# Fitting an antibody to a bacterial DUF4242 protein

The surface we are looking at has three parts: a helical face rich in alanine and aspartate, a set of strands carrying aromatic side chains, and the short loops beside them. It belongs to a bacterial DUF4242 domain-containing protein, and it is covered by an antibody Fv with a heavy chain (HC) and a light chain (LC). All the structures and binding effects that follow are computed, and none is measured.

Here is the target: MSYTRVQVFEVPLSWSETMKMFRKTVEPSLNALKKQKVVSRWSSVQTGDHKGVCSGMVIAEFPNKAAMNKYLKTMAAIRDGIAADTGMQFWIYHGTVKASG

And here is the starting antibody: VH: QVQLVQSGAEVKKPGSSVKVSCKASGGTRKNSLISWVRQAPGQGLEWMGWIIPTVGKPNYAQKFQGRVIITADESSNTAYMELNSLKSEDTAVYYCAKLGVYSDSEDDNAYPIALDIWGQGTMVTVSS VL: DIVLTQTPLSLPVSLGDQASISCRSSQSVLHSGGDFLYHWYLQKPGQSPKLLIYKASERASGVPDRFSGSGSGTDFTLKISRVEAEDLGVYFCSQITPSFVTTFGAGTKLELK

Co-folded model of the target and the binder:
Amino acid sequence: MSYTRVQVFEVPLSWSETMKMFRKTVEPSLNALKKQKVVSRWSSVQTGDHKGVCSGMVIAEFPNKAAMNKYLKTMAAIRDGIAADTGMQFWIYHGTVKASG
Amino acid sequence: QVQLVQSGAEVKKPGSSVKVSCKASGGTRKNSLISWVRQAPGQGLEWMGWIIPTVGKPNYAQKFQGRVIITADESSNTAYMELNSLKSEDTAVYYCAKLGVYSDSEDDNAYPIALDIWGQGTMVTVSS
Amino acid sequence: DIVLTQTPLSLPVSLGDQASISCRSSQSVLHSGGDFLYHWYLQKPGQSPKLLIYKASERASGVPDRFSGSGSGTDFTLKISRVEAEDLGVYFCSQITPSFVTTFGAGTKLELK
């Protein structure tokens, strides 16, 4: 069964600055994992920009939970570096897809 | 563990400027957010602003907007605080401090915690 | 603008006493999914501030268990179960917003009677 992970984030950067960082540090690895079929698809969603704090989501889909675990191992250093450099806060939600359209 | 080392004490005349440096060394995370905080003799702590070195964009406390310039050189892991148009009231110890971040290996969560590592402070004396 | 009010401003003690320091925020700081709002620092004479308690109740590395923090919303307390000579100095509460705007209380001087 397919598996979904949602990373909700907040950081005191503009959306433009956040996307510049994402395209430099995250997107290349996401696209490599998609080519390897570890990640089925991904999207980056802006959910707000309020008082200089950008908020959004990175949504990723996987063939199964094992693929998500491989993604986590690959991306761990990147995620930890972004948090350490910027103070970006993450909230993580994940689960098995039970219904889809 | 990261250490923050600041430039030496300075004596300045009113109307001049001062630029204090803060170099991160040791450890693996040397480009974290740096805040600047000052303390006048016998007084409390006063936040001045921060910078995220990897982005290069500062944020200033409203009291200091227009007088303070905070910059960073990512390649040397050094942040700078410049305070212009100095007055005797600017006599203080100036600290840099880095934002600590918690990373949870079990839940993959991460979040900022507090200013966890502080520089040794730089005394700036403004006198005629 | 957030104001942190510490009480008392001066706390004379004998060694071995229990000490309690209060910090009140003028408004609750909104946070998303976490509680990183309130912190305590100790500044000993001639030294930089050192992080003592973060997230209201978590001890920083190397901080003895005689220090404890508690509270929520706008009311926060730091307790020292048995004051030692090395605990003397000025205690600051602090609040950090989601945009990392930082506020400090005025400080509480813990000193010998």

Numbering runs sequentially along each chain, rather than by an antibody scheme. At the outset, the HC loops CDR-H1 and CDR-H2 meet target Ala84 to Thr86 and the region around Pro12, while CDR-H3 lies along target Gln89 and Phe90. The LC reaches target Glu10, Pro12, Gly87 and Trp91. Each step mutates the best design so far, which we call the template.

## 1. HC Ala110 and LC Gly34

We begin with HC alanine 110 to tyrosine and LC glycine 34 to arginine. Together they are predicted to improve binding.

HC Ala110, in CDR-H3, rests against target Phe90 and shares a backbone hydrogen bond with it. Tyrosine keeps both contacts, extends its ring to target Arg79, Asp80 and Ala83, and hydrogen-bonds to Asp80. Meanwhile, HC Val101 loses target Ala84, and LC position 34 goes from grazing target Trp91 to having no stable partner. The tyrosine is the likelier source of the gain, though the pairing prevents proof. Both mutations enter the template.

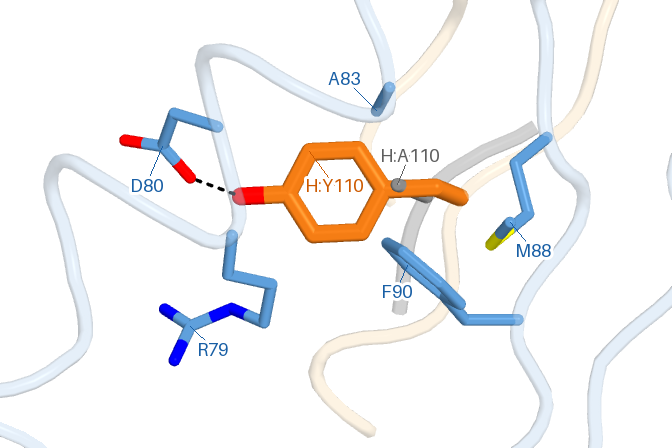
HC alanine 110 to tyrosine, with the old side chain gray, the new one orange, and target Arg79, Asp80, Ala83, Met88 and Phe90 blue. These views use one predicted model apiece and draw its polar contacts as dashes; some don't hold up in repeat predictions, and the text doesn't count them.

## 2. LC His31

LC histidine 31 to aspartate is predicted to be neutral. The histidine, in CDR-L1, hydrogen-bonds to target Glu10, whereas aspartate finds no lasting contact, as we might expect of one acid near another. But LC Arg34 now forms a salt bridge with Glu10, which may compensate. We keep the histidine.

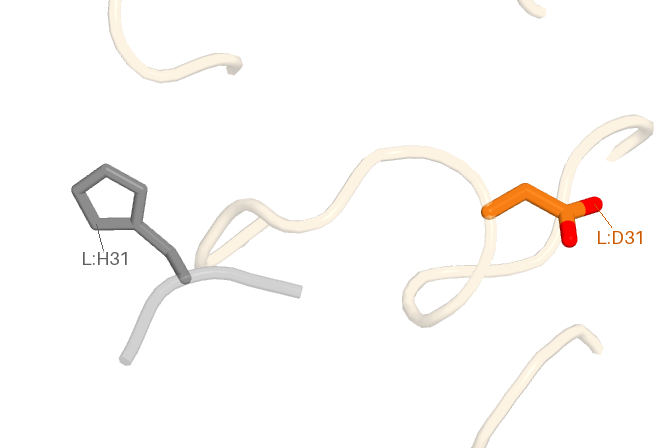
LC histidine 31 to aspartate, with the old binder laid onto the new pose and no target residue near enough to draw.

## 3. HC Ser32 and Tyr110

With HC serine 32 to tyrosine and HC tyrosine 110 to lysine, we have a design that is expected to be a weaker binder.

At HC position 32, in CDR-H1, the small serine hydrogen-bonds to the backbone of target Ala84; tyrosine merely brushes Ala84 and Asp85. HC Lys110 retains the contacts with target Ala83 and Phe90 and makes a salt bridge with Asp80, but it also brings positive charge close to Arg79. Either the lost bond or that repulsion could be responsible. The template stands.

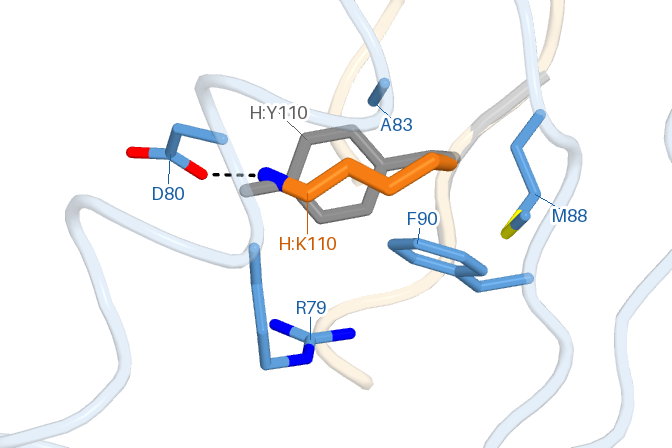
HC tyrosine 110 to lysine, beside target Arg79, Asp80, Ala83 and Phe90.

## 4. HC Val55 and LC Phe100

Next come HC valine 55 to threonine and LC phenylalanine 100 to leucine, a pair that is inferior by the score.

Threonine puts a hydroxyl where HC Val55 presses against the hydrophobic target Leu13, and that contact fades. LC Leu100 still meets target Pro12 and Gly87. CDR-H1 shifts too: HC Arg29 and Ser32 release target Ala84, and the backbone bond of HC Leu33 moves from Asp85 to Ala84. New contacts, from HC Lys57 to the target Pro12 backbone and from LC Arg34 to target Trp91, apparently fail to compensate. Neither mutation stays.

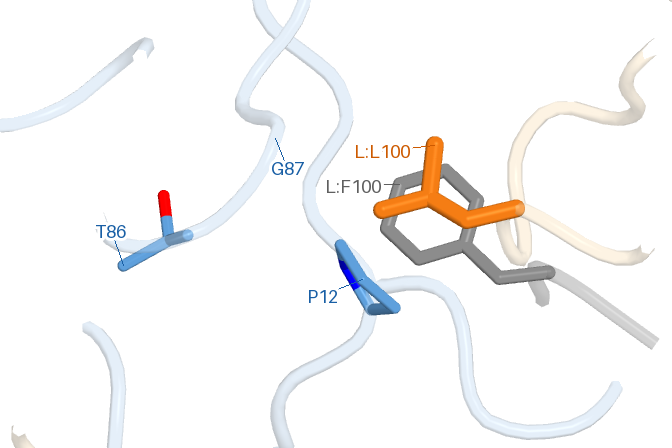
LC phenylalanine 100 to leucine, with target Pro12, Thr86 and Gly87.

## 5. HC Ile52 and Thr54

HC isoleucine 52 to phenylalanine, combined with HC threonine 54 to serine, is predicted to be strongly deleterious. In the template, these CDR-H2 residues sit against target Thr86 and Asp85, respectively. The variant cannot be placed reliably, so we have no new contacts to read. The ring may be too bulky, or the missing methyl may matter. We discard both.

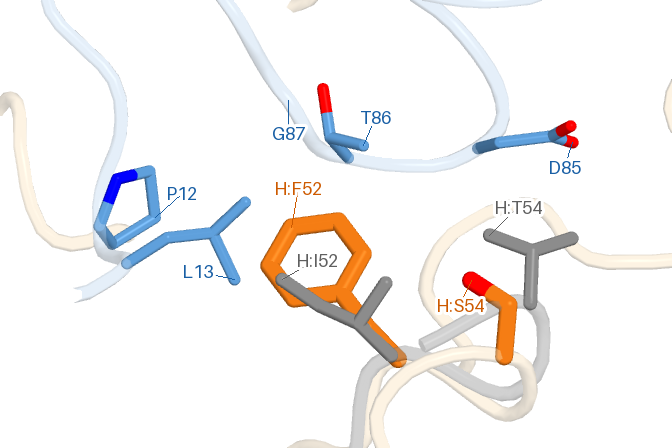
HC isoleucine 52 to phenylalanine and threonine 54 to serine, near target Leu13, Asp85 and Thr86.

## 6. HC Leu33 and Asp107

Now take HC leucine 33 to valine and HC aspartate 107 to threonine. This combination is predicted to stabilize the complex.

HC Leu33 makes a backbone hydrogen bond with target Asp85. The shorter valine trades it for packing against Thr86, and LC Phe100 reaches that threonine as well. HC position 107 only skims target Ile92, before and after. A snugger fit around Thr86 is plausible, although removing a charge could also contribute. We carry both forward.

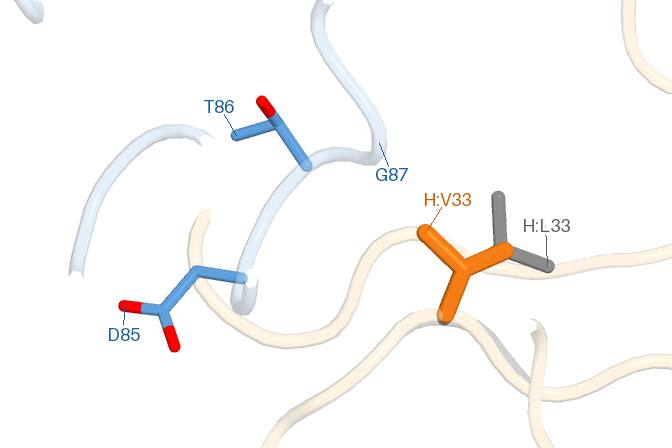
HC leucine 33 to valine, alongside target Asp85, Thr86 and Gly87.

## 7. HC Arg29

HC arginine 29 to isoleucine is predicted to impair binding severely. The arginine lies against target Ala84, and without it no trustworthy pose emerges. Perhaps a long, positive side chain suits this acidic helix better than a branched hydrocarbon, but that is inference. Arginine stays.

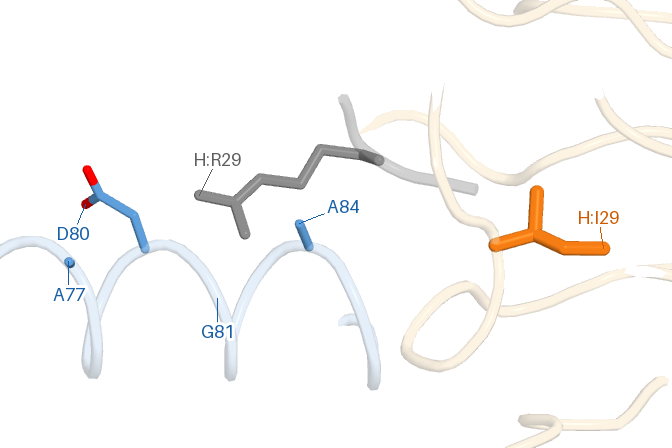
HC arginine 29 to isoleucine, with the variant laid onto the earlier design's pose beside target Ala77, Asp80, Gly81 and Ala84.

## 8. HC Asp108

Changing HC aspartate 108 to valine gives a design that is inferior by the score. The aspartate only grazes target Ile92 here, and valine grazes Ile92 and Arg79, so the contacts explain little. In the starting design, however, this aspartate forms a salt bridge with Arg79, so its charge may count. We retain it.

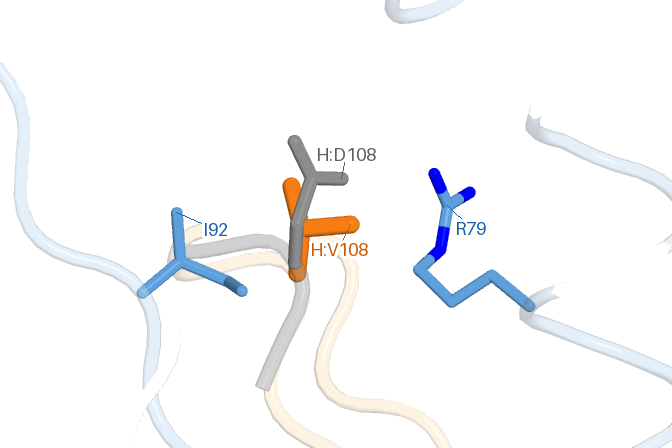
HC aspartate 108 to valine, near target Arg79 and Ile92.

## 9. HC Val33 and LC Pro98

What about HC valine 33 to lysine with LC proline 98 to serine? The result is expected to be a much weaker binder.

Lysine gives up the valine's packing against target Thr86 and hardly reaches Ala84 and Asp85, with no salt bridge in return. In CDR-L3, serine and proline both lightly touch target Glu10, Pro12 and Val53. The lost packing is the visible suspect, but losing proline may also loosen the loop. The template is unchanged.

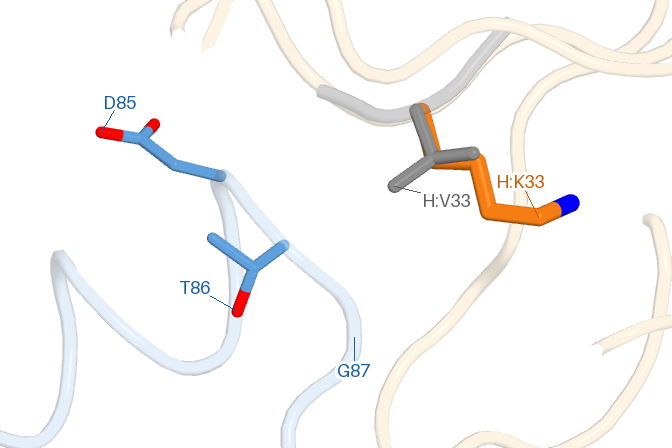
HC valine 33 to lysine, beside target Asp85, Thr86 and Gly87.

## 10. LC Pro98

On its own, LC proline 98 to tyrosine is predicted to destabilize the complex. The ring adds a glancing contact with target Gln89 to the same three faint ones, which offers no explanation. Proline may instead be shaping its loop, and it remains.

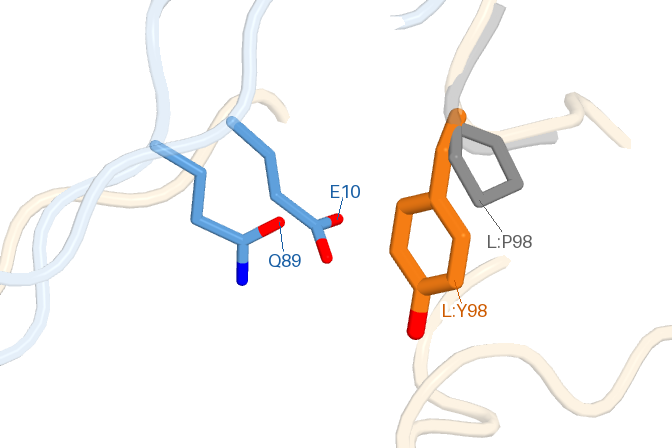
LC proline 98 to tyrosine, with target Glu10 and Gln89.

## 11. HC Val33 and Asp108

HC valine 33 to isoleucine and HC aspartate 108 to isoleucine are, as a pair, far inferior by the score.

HC Ile33 still meets target Thr86, while HC Ile108 loses even the faint contact with target Ile92. Two hydrogen bonds to the target backbone disappear: HC Ser32 to Ala84, and HC Asn109 to Ile92. HC Arg29 gains a salt bridge with target Asp85, seemingly too little to offset them. We adopt neither mutation.

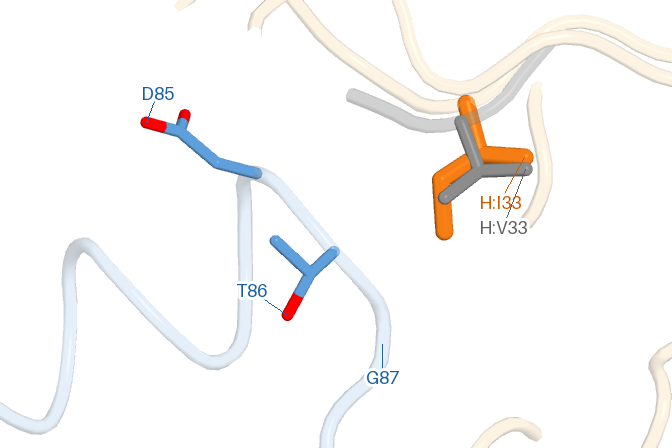
HC valine 33 to isoleucine, next to target Asp85, Thr86 and Gly87.

## 12. HC Tyr111

HC tyrosine 111 to proline is predicted to be deleterious. The tyrosine and its neighbor, HC Pro112, both lean on target Gln89. After the mutation, the first contact is faint and the second is gone, even though HC Asp108 gains a salt bridge with target Arg79. Consecutive prolines may bend CDR-H3 away from the strand. Tyrosine keeps its place.

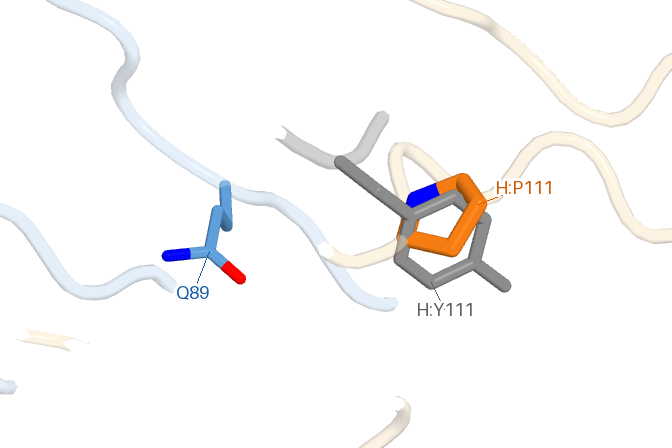
HC tyrosine 111 to proline, beside target Gln89.

## 13. HC Pro112

HC proline 112 to valine is predicted to be beneficial. Proline packs against target Gln89 but has no backbone NH to donate. Valine keeps that packing, adds target Gly87, and hydrogen-bonds to Gln89 through its backbone. Freeing the NH probably explains the gain, which comes despite HC Tyr111 leaving Gln89. Valine joins the template.

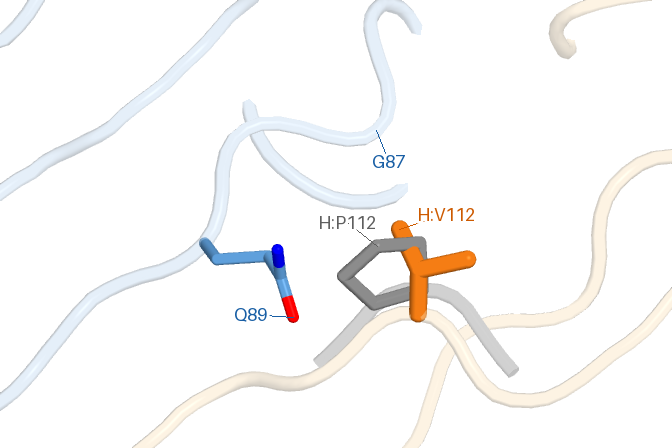
HC proline 112 to valine, with target Gly87 and Gln89.

## 14. HC Asp108 and LC Phe100

Here we combine HC aspartate 108 to leucine with LC phenylalanine 100 to methionine, and the complex is predicted to be greatly destabilized.

HC Leu108 loses the aspartate's backbone hydrogen bond to target Arg79 and only brushes Ile92. The flexible LC Met100 holds target Pro12 but drops Thr86 and Gly87, which the ring covers. HC Ser32, Lys57 and Asn109 lose contacts with target Ala84, Leu13 and Trp91, respectively. These losses appear to outweigh new contacts with Ala84 and the Pro12 backbone. Both mutations are dropped.

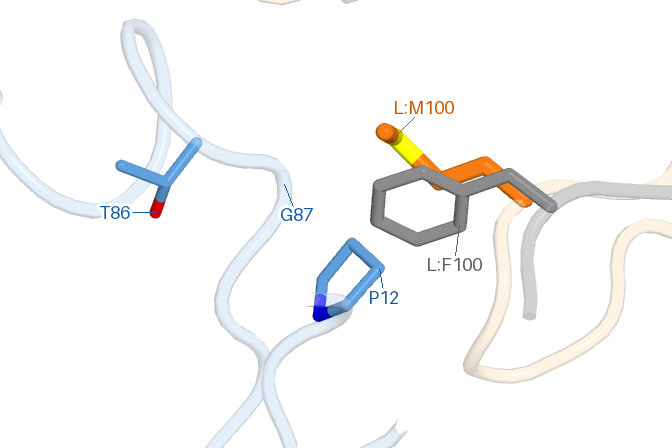
LC phenylalanine 100 to methionine, near target Pro12, Thr86 and Gly87.

## The resulting design

The best design is the template from step 13, carrying HC Val33, Thr107, Tyr110 and Val112, and LC Arg34. Its interface is confidently modelled, and it is expected to be a much stronger binder than the starting antibody.

Its sequence is: VH: QVQLVQSGAEVKKPGSSVKVSCKASGGTRKNSVISWVRQAPGQGLEWMGWIIPTVGKPNYAQKFQGRVIITADESSNTAYMELNSLKSEDTAVYYCAKLGVYSDSETDNYYVIALDIWGQGTMVTVSS VL: DIVLTQTPLSLPVSLGDQASISCRSSQSVLHSGRDFLYHWYLQKPGQSPKLLIYKASERASGVPDRFSGSGSGTDFTLKISRVEAEDLGVYFCSQITPSFVTTFGAGTKLELK

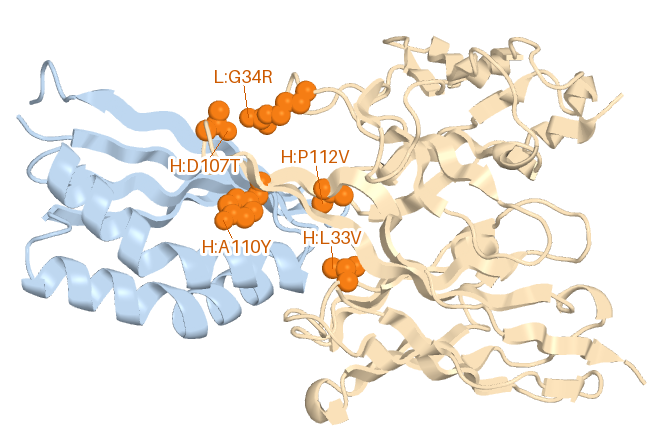
The whole final complex, with the target pale blue, the binder pale orange, and side chains that differ from the start as orange spheres.

## What this target wants

The predictions favor a CDR-H3 that hydrogen-bonds along the target strand from Gln89 to Ile92. That means keeping HC Asn109 and Tyr111, with a free backbone NH at HC 112. At HC 110, they favor an uncharged, hydroxyl-bearing ring that spans target Arg79, Asp80, Ala83 and Phe90.

Around target Pro12, Leu13 and Thr86, they favor closely fitted hydrophobic residues: HC Val33, Ile52 and Val55, and the ring of LC Phe100. Most of that evidence comes from paired mutations, so it is tentative for any one position. HC Arg29 and the small, polar HC Ser32 hold target Ala84, while target Glu10 appears to accept either a hydrogen-bonding or a positive partner from CDR-L1.

The predictions argue against aliphatic replacements for HC Asp108, proline at HC 111, and replacing HC Arg29 or LC Pro98. Nor is a new salt bridge enough in itself: none of the variants that gains one over its template comes out ahead.